The binder covers a patch of MraZ, the transcriptional repressor of the division/cell wall cluster, here from Erythrobacteraceae. The patch is made mostly of loops, which expose both nonpolar side chains and backbone groups able to form hydrogen bonds, with strand and helix residues alongside. The binder is an 84-residue minibinder that meets this surface with its first two helices.

Target sequence: MSQRPTGFGGQGFSLRGEKDRFVLPPKLRNRIFEATGERTLCIGQHSKWPCLTGFGLDRQEQFDTILDREQRIATELGNQFDRDEMMLNLWDFEEVPFDKSGRFVLPDTVVGMFDVAGEIYFQGVGEFITMWNPQVLLAQEGPNFRGPQAKCRSEMAKAEAKRK

Starting binder sequence: SEESLSEFANNLWNINRRFPGNERLRELISRLYRLFNRYARSGGKDRAAYRRLERVYRRLREALAADPEPDDAAFDALLREADQ

The two are predicted to dock like this:
């Protein structure tokens, strides 16, 4: 009997360390390794929010299920749905290795937004991880961001206290 | 009247995604996010960072409106302006 997939939950914060490495928080990296047996962080770009997405190689196995769900939603709303275009978007990600401590380097294709911040806020949202430049997250408008913004501020304060 | 931090962040993200693999644009976007971070971390007090961000961002949008596929020379001029 197969287990239902455990979603990505939890949050964390990483400062840029030696050799330009960031640390994928333990709960999130353990979820990837437990599901895949691999220490590979897949990094894509969120389709709506100005953040990155992070996930394990096992998500590829779910792409058809994801598209079936999105097609049903689009049909119920009377919206057009282009399955091939959506599949192309799902495959638009980089595979990034991380070590046992969770250290990884951001790909060159996404460094710009994160290069100057020196910080990443991570938040699991079930099917994937959102990865944010903290100032970009704090700038987002709308009530749905209030919770993540509060947690991000708390993590930033903790990180600032450790630097002293 | 003034561009909000939300508008800068989201619009820069969308522009960057329009031209995947363009190294000049990626560098320009990085420079603009540096100004964004300076302004945001100052709580809106770093007006010099805001003015430079707004000026270069506005010119980037004008260039894209005039030519949806700009060449590297167009981005190089904007890169120089972003650095002052």
């Amino acid at each position: 009997m197969s287990q239902r997939p455990t979603g990505f939950g939890g949050q964390g914060f990483s400062l840029r360390g030696e050799k330009d490495r960031f640390v994928l928080p333990p709960k999130l990296r353990n979820r990837i390794f437990e599901a895949t047996g691999e220490r590979t962080l897949c990094i894509g770009q969120h389709s709506k929010w100005p953040c990155l997405t992070g996930f394990g190689l096992d998500r590829q196995e779910q792409f058809d299920t994801i598209l079936d769900r999105e097609q049903r939603i689009a049909t119920e709303l009377g919206n057009q749905f282009d399955r091939d275009e959506m599949m192309l978007n799902l495959w638009d990600f980089e595979e990034v290795p991380f070590d046992k401590s969770g250290r990884f380097v951001l790909p060159d294709t996404v460094v710009g937004m994160f290069d100057v911040a020196g910080e990443i806020y991570f938040q699991g949202v079930g099917e994937f991880i959102t990865m944010w430049n903290p100032q970009v997250l704090l700038a987002q408008e709308g009530p749905n961001f209030r919770g993540p913004q509060a947690k991000c501020r708390s993590e930033m304060a903790k990180a600032e206290a450790k630097r002293k | 009247s003034e561009e909000s931090l939300s508008e800068f962040a989201n619009n820069l993200w969308n522009i960057n995604r329009r031209f995947p693999g363009n190294e000049r644009l990626r560098e320009l976007i990085s420079r603009l996010y540096r100004l964004f971070n300076r302004y945001a971390r100052s709580g809106g007090k770093d007006r010099a960072a805001y003015r430079r961000l707004e000026r270069v961002y506005r010119r980037l949008r004008e260039a894209l409106a005039a030519d949806p596929e700009p060449d590297d020379a167009a981005f190089d001029a904007l890169l120089r302006e972003a650095d002052q």

All structures here are computed, and every effect on binding is judged from those models rather than measured.

At the start, binder helix 1 sets Trp13 against target Gln45, Trp49, Pro50, Cys51, Leu52 and Met113. On binder helix 2, Tyr33 lies against target Met113 and Val136, Phe36 meets target Gln135 and Val136, and Arg41 forms a salt bridge with target Glu119. Each round makes one or more replacements in the running best, which is initially the starting binder.

What happens when W13F and R26Y are made together?

Prediction: The variant underperforms in silico, and the starting design stays. Phenylalanine lacks the ring NH of tryptophan, and binder residue 13 loses its hydrogen bond to the target's Trp49 backbone, along with its packing against Trp49 and Leu52. Binder Tyr26 rests on target Thr109, whereas Arg26 bonded to the backbone of target Asp108. Hydrogen bonds shift elsewhere too, and the cost cannot be assigned to either replacement.

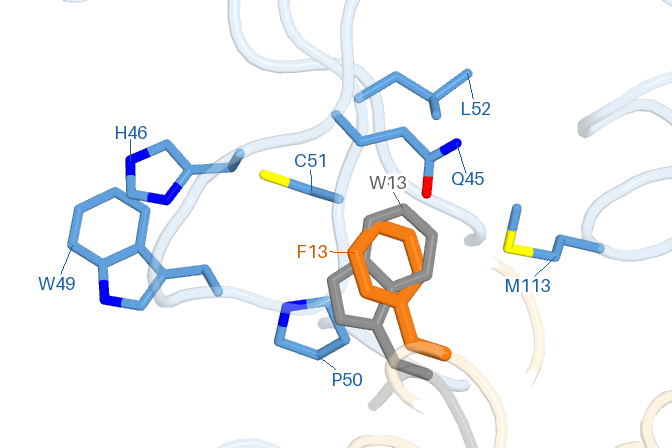
W13F is shown with the old side chain in gray, the new one in orange and target residues, including Trp49, Pro50 and Leu52, in blue. Here and below, any dashes link polar atoms that lie close in one sampled model; the text counts only contacts that most of the models share.

How does the binder fare with Y33R and N37I?

Prediction: Predicted affinity falls sharply, and both are dropped. Binder Tyr33 had covered target Met113 and Val136, while binder Asn37 hydrogen-bonded to target Asn133 and touched Gln135. The variant cannot be placed reliably, so its contacts are unknown. A charged arginine may suit that nonpolar surface poorly, though this round cannot separate the two replacements.

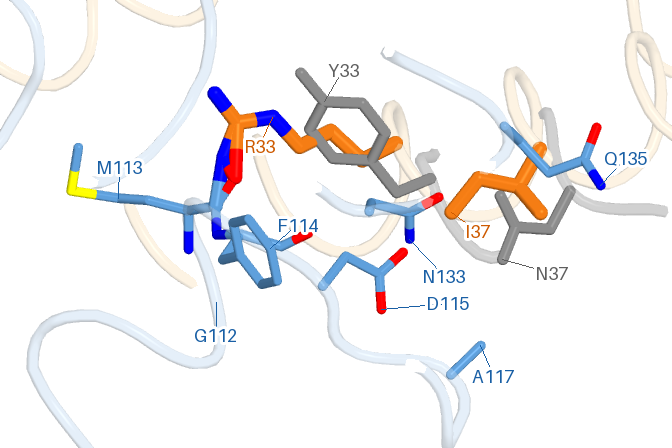
Y33R and N37I are shown near target Met113, Asn133 and Gln135.

What does R34K do?

Prediction: This replacement is predicted to be tolerated, with no clear gain, so the running best keeps Arg34. Binder Lys34 lies against target Val116 just as the arginine did. Both side chains have a long hydrocarbon stem, which is probably what this contact uses.

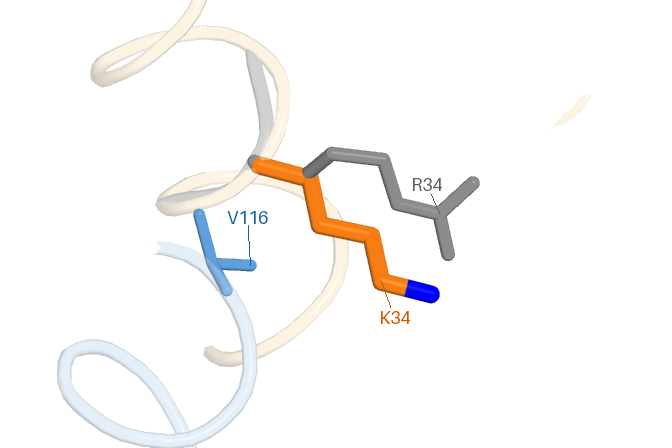
R34K is shown beside target Val116.

What follows from pairing S4T with L25V?

Prediction: The pair outperforms the starting design in silico and is carried forward in the new running best. Binder residue 4, in helix 1, only grazes target Glu141 as either serine or threonine. Binder residue 25, in helix 2, has no lasting contact with the target before or after. The contacts do not explain the gain or reveal which replacement supplies it.

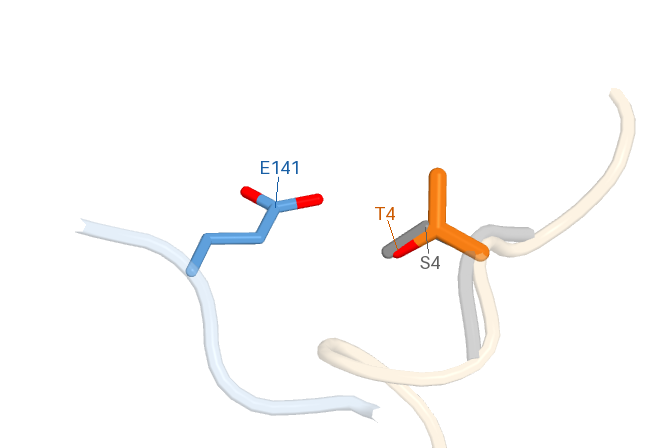
S4T is shown beside target Glu141.

How does L5A affect the design?

Prediction: Predicted affinity falls, so Leu5 stays. Leucine and alanine at this helix 1 position both make only glancing contact with target Ala139, leaving no evident cause at the interface. The larger side chain might help support the binder's own fold.

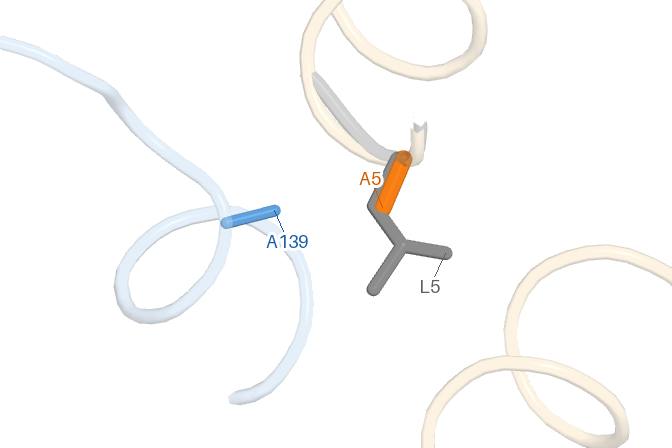
L5A is shown beside target Ala139.

What is the effect of F36A in helix 2?

Prediction: It is predicted to be severely damaging and is discarded. The ring of binder Phe36 had rested on target Gln135 and Val136, and with alanine no dependable binding arrangement emerges. A methyl group covers far less surface than a phenyl ring, which suggests that bulk against this target helix helps hold the binder in place.

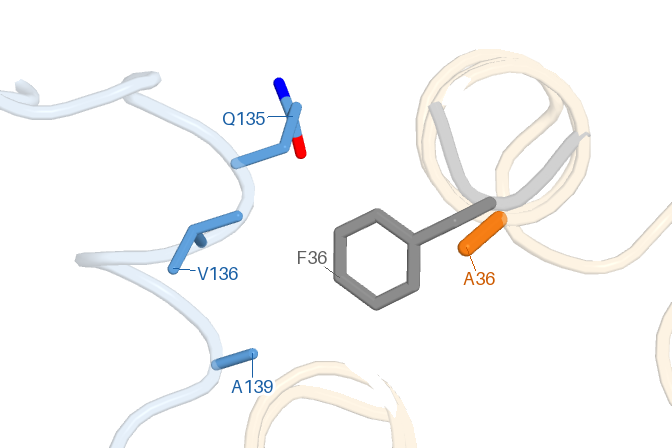
The F36A variant is laid onto the earlier design's pose, near target Gln135, Val136 and Ala139.

What comes of N14Q in helix 1?

Prediction: Predicted affinity rises, and Gln14 joins the running best. Binder Asn14 had no steady partner on the target, but glutamine hydrogen-bonds to the backbone of target Ser47 and Lys48. Its extra methylene apparently brings the same amide within reach of the loop. Binder Arg17 gives up its own bond to target Ser47, while binder Trp13, Asn16 and Tyr33 gain packing against target Val111.

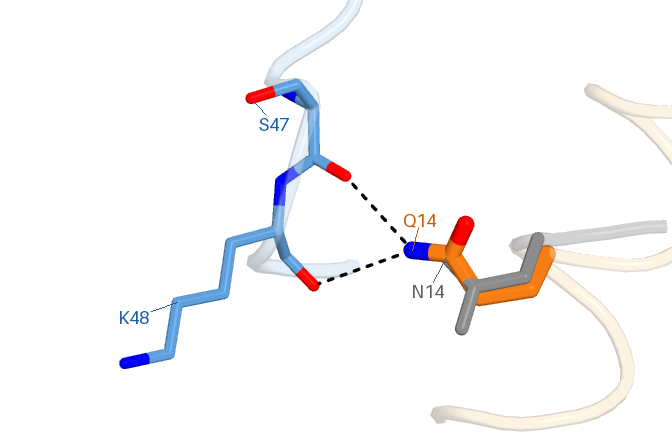
N14Q is shown with target Ser47 and Lys48.

How does E2D compare with the running best?

Prediction: The two are about level in silico, and Glu2 is kept. Neither acidic side chain makes lasting contact with the target from this spot near the binder's N terminus, so its length probably matters little.

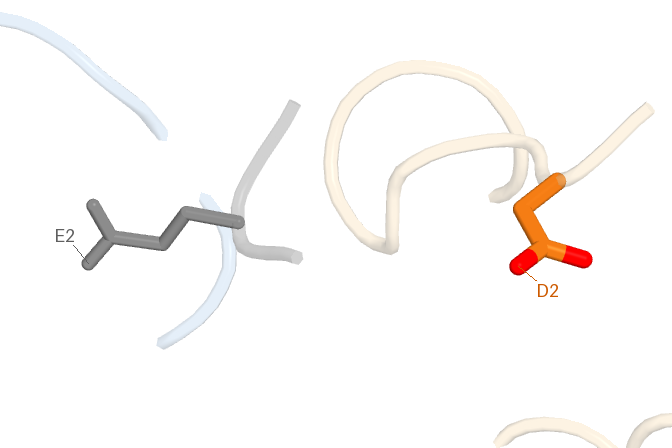
E2D is shown with the old binder laid onto the new pose and no target residue close enough to draw.

What happens with Y33I?

Prediction: The variant underperforms by a wide margin in silico, so Tyr33 remains. The binder's tyrosine spanned target Val111, Met113 and Val136. Isoleucine keeps target Met113 and picks up Val116, but loses Val111 and Val136, and binder Asn16 also leaves target Val111. Being nonpolar seems insufficient here: the long, flat tyrosine probably bridges the target's loop and helix as a short, branched side chain cannot.

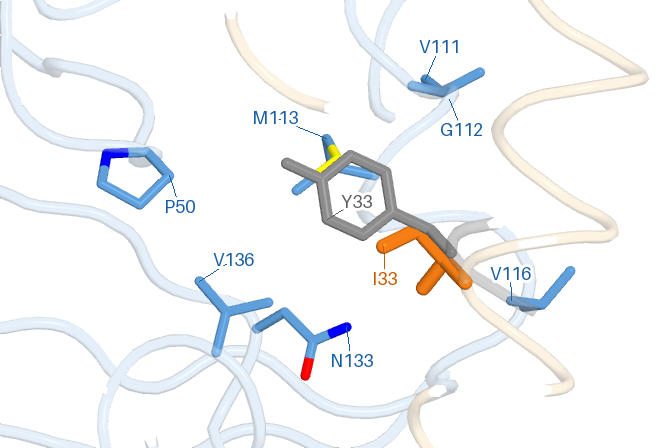
Y33I is shown among target residues including Val111, Met113, Val116 and Val136.

What does E3S do to the design?

Prediction: Predicted affinity is essentially unchanged, and the replacement is not adopted. Binder residue 3 has no steady contact with the target as glutamate or serine. Binder Phe36 gains a contact with target Ala139, without evident benefit.

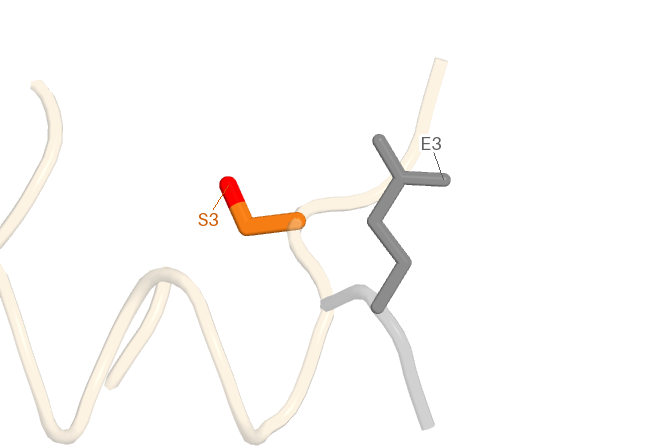
E3S is shown with the old binder laid onto the new pose, too far from the target for any of its residues to be drawn.

How do W13L and R34L fare in combination?

Prediction: Together they are predicted to be highly damaging, and neither is kept. Binder Trp13 had nestled against the target loop around Pro50, bonding to the backbone of target His46 and Trp49, while binder Arg34 touched target Val116. The variant's position is too uncertain to read contacts from. Leucine has neither the broad ring nor the side-chain donor of tryptophan, a plausible cause, although R34L may contribute.

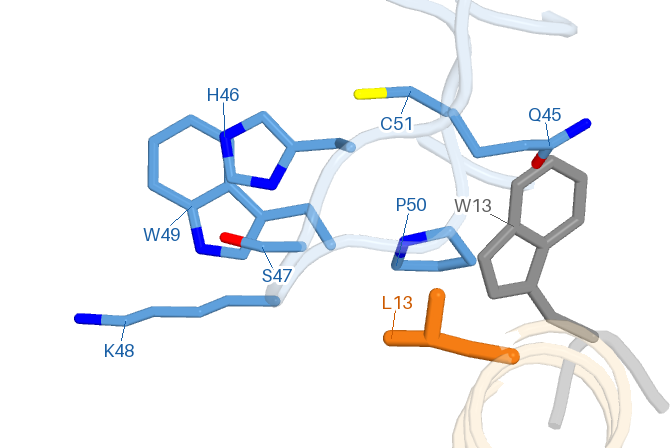
W13L is shown with the target segment from Gln45 to Cys51.

What is the result of N37V?

Prediction: It is predicted to be advantageous and enters the running best. Binder residue 37 trades a hydrogen bond to target Asn133 for packing against target Val116. Along the same helix, binder Arg34 gains a salt bridge with target Asp115, and binder Arg38 and Arg41 reach target Val116 and Ala117, respectively. Binder Ala9 loses touch with target Val136. A compact nonpolar side chain may let helix 2 settle against this loop. The similar N37I was tried only alongside Y33R, so its own effect is unknown.

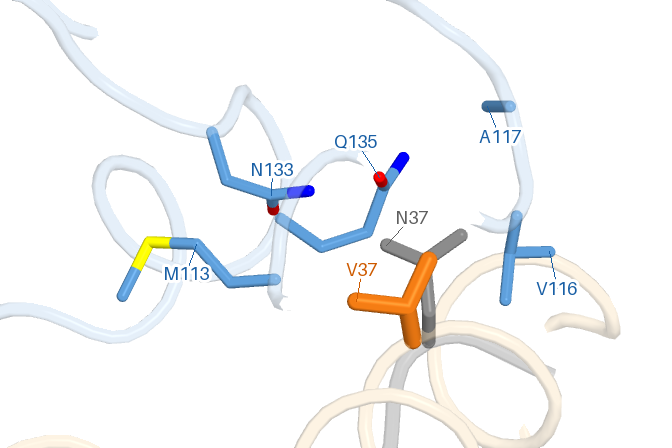
N37V is shown with target Met113, Val116, Ala117, Asn133 and Gln135.

What happens when W13M accompanies Q14S?

Prediction: Predicted affinity falls steeply, leaving the running best as it was. Binder Trp13 and Gln14 together had bonded to the target backbone from His46 to Trp49, and the variant yields no trustworthy model of the complex. Methionine has no ring or side-chain NH, and serine is much shorter than glutamine, so either or both could loosen the hold on this loop.

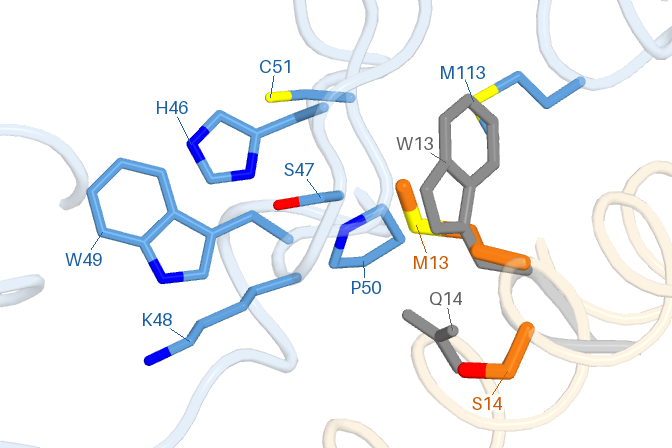
The variant with W13M and Q14S is laid onto the earlier design's pose, near target His46 to Cys51 and Met113.

How does the design respond to W13Y?

Prediction: It underperforms in silico, and Trp13 is retained. Binder Tyr13 still packs against target Trp49, Pro50, Val111 and Met113, and bonds to the backbone of target His46 and Cys51. However, the packing against target Gln45 and Cys51 and the bond to Trp49 are gone, as is the bond from binder Gln14 to target Lys48. Helix 2 both gains and loses contacts. Tyrosine seems to reproduce only part of the larger ring's fit.

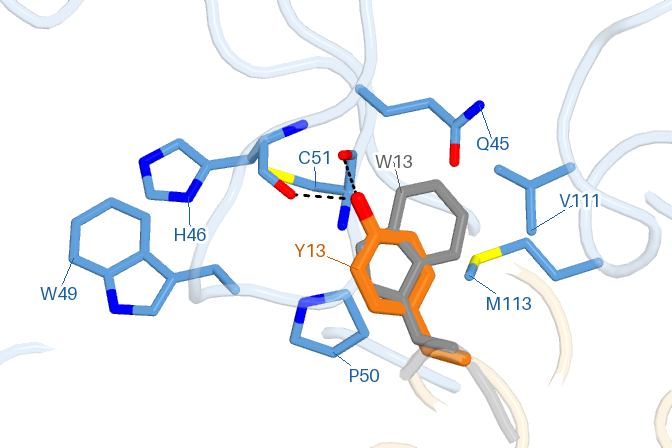
W13Y is shown among target residues including Gln45, His46, Trp49 and Cys51.

What is the effect of R26Q?

Prediction: Predicted affinity falls, and the replacement is set aside. Binder Arg26 leaned on target Thr109, and glutamine keeps that contact while adding a hydrogen bond to its backbone. Further along, binder Ser30 gains packing against target Gly112, and binder Arg38 loses target Val116. These contacts do not clearly explain the decline, a reminder that an added hydrogen bond need not improve a design.

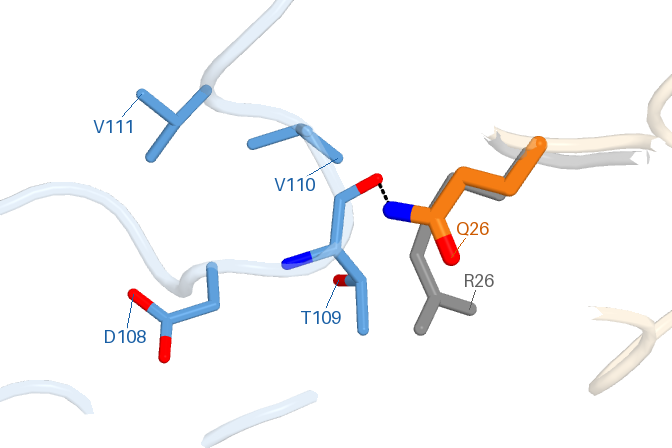
R26Q is shown with target Asp108, Thr109, Val110 and Val111.

What does R26E do at the same position?

Prediction: It is predicted to be damaging, so Arg26 stays. Binder Glu26 only brushes target Thr109, and binder Ile29, Arg38 and Arg41 lose their packing against target Val111, Val116 and Ala117, respectively. This target loop carries the acidic Asp108 and Asp115, so a preference for a long, positive side chain would fit the results with glutamate, glutamine and, less directly, tyrosine.

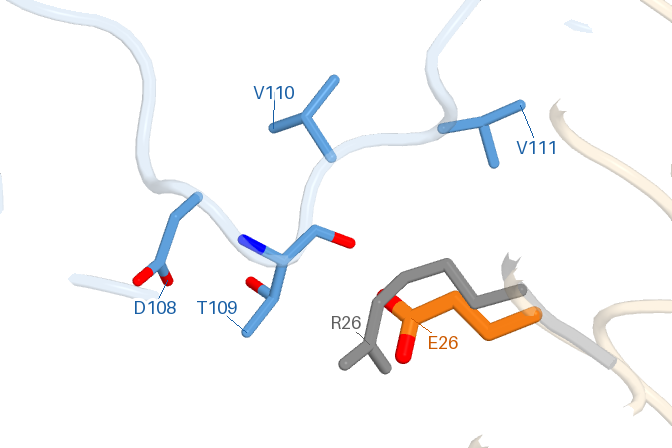
R26E is shown beside the target segment from Asp108 to Val111.

What follows from combining Q14N and R41K?

Prediction: The pair underperforms in silico and is not kept. Returning binder residue 14 to asparagine removes its bonds to the backbone of target Ser47 and Lys48. Binder Lys41 preserves the salt bridge with target Glu119 and the contact with Gln135, but no longer touches target Ala117 or sits near the like-charged Arg163. Binder Arg38 also loses target Val116. The earlier N14Q round points to the shorter amide as a likely cause, while the effect of lysine remains unresolved.

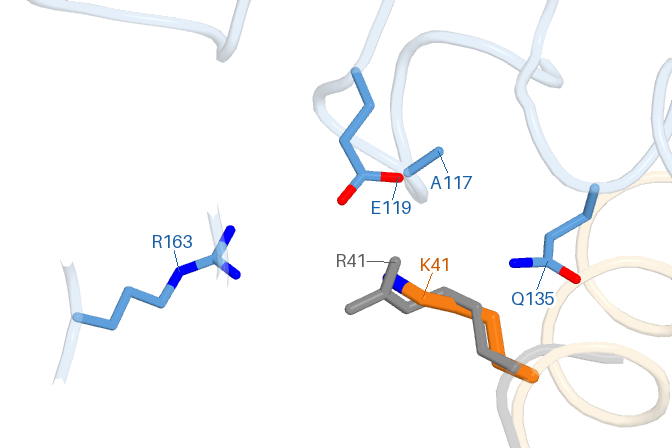
R41K is shown with target Ala117, Glu119, Gln135 and Arg163.

The best design overall carries S4T, L25V, N14Q and N37V. It far outperforms the starting binder in silico, and its interface is modelled with confidence.

Final binder sequence: SEETLSEFANNLWQINRRFPGNERVRELISRLYRLFVRYARSGGKDRAAYRRLERVYRRLREALAADPEPDDAAFDALLREADQ

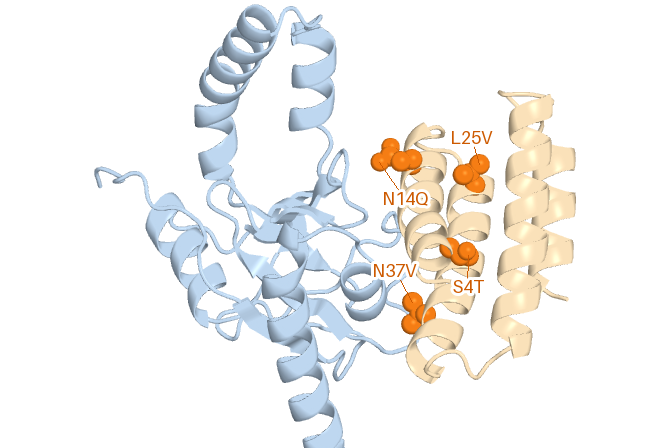
The whole final complex is shown with the target in pale blue, the binder in pale orange and the side chains that differ from the start as orange spheres.

The predictions favor a binder that sets large aromatic side chains against this surface and hydrogen-bonds to its exposed loop backbone. On binder helix 1, that means tryptophan at position 13, packed against target Pro50, Val111, Met113 and their neighbors and bonded to the backbone of target His46 and Trp49. Beside it, glutamine at position 14 has the length to reach the backbone of target Ser47 and Lys48.

On binder helix 2, the models favor Tyr33 across target Val111, Met113 and Val136, Phe36 against target Gln135 and Val136, and the small, nonpolar Val37 against target Val116. Long, positive binder side chains flank these: Arg26 lies on target Thr109, while Arg34 and Arg41 pair with target Asp115 and Glu119. Lysine at binder position 34 is predicted to be tolerated, though it was tried only before that salt bridge appeared. Binder Leu5 and the pairing of Thr4 with Val25 are preferred for reasons the contacts do not show, and positions 2 and 3 accept the replacements tried.

The predictions argue against shortening binder Gln14, putting a neutral amide or an acid in place of Arg26, or exchanging Trp13 for a smaller ring. Above all, they favor keeping the aromatic rings at binder positions 13, 33 and 36, since every variant lacking one of them, alone or with another replacement, shows a large fall in predicted affinity.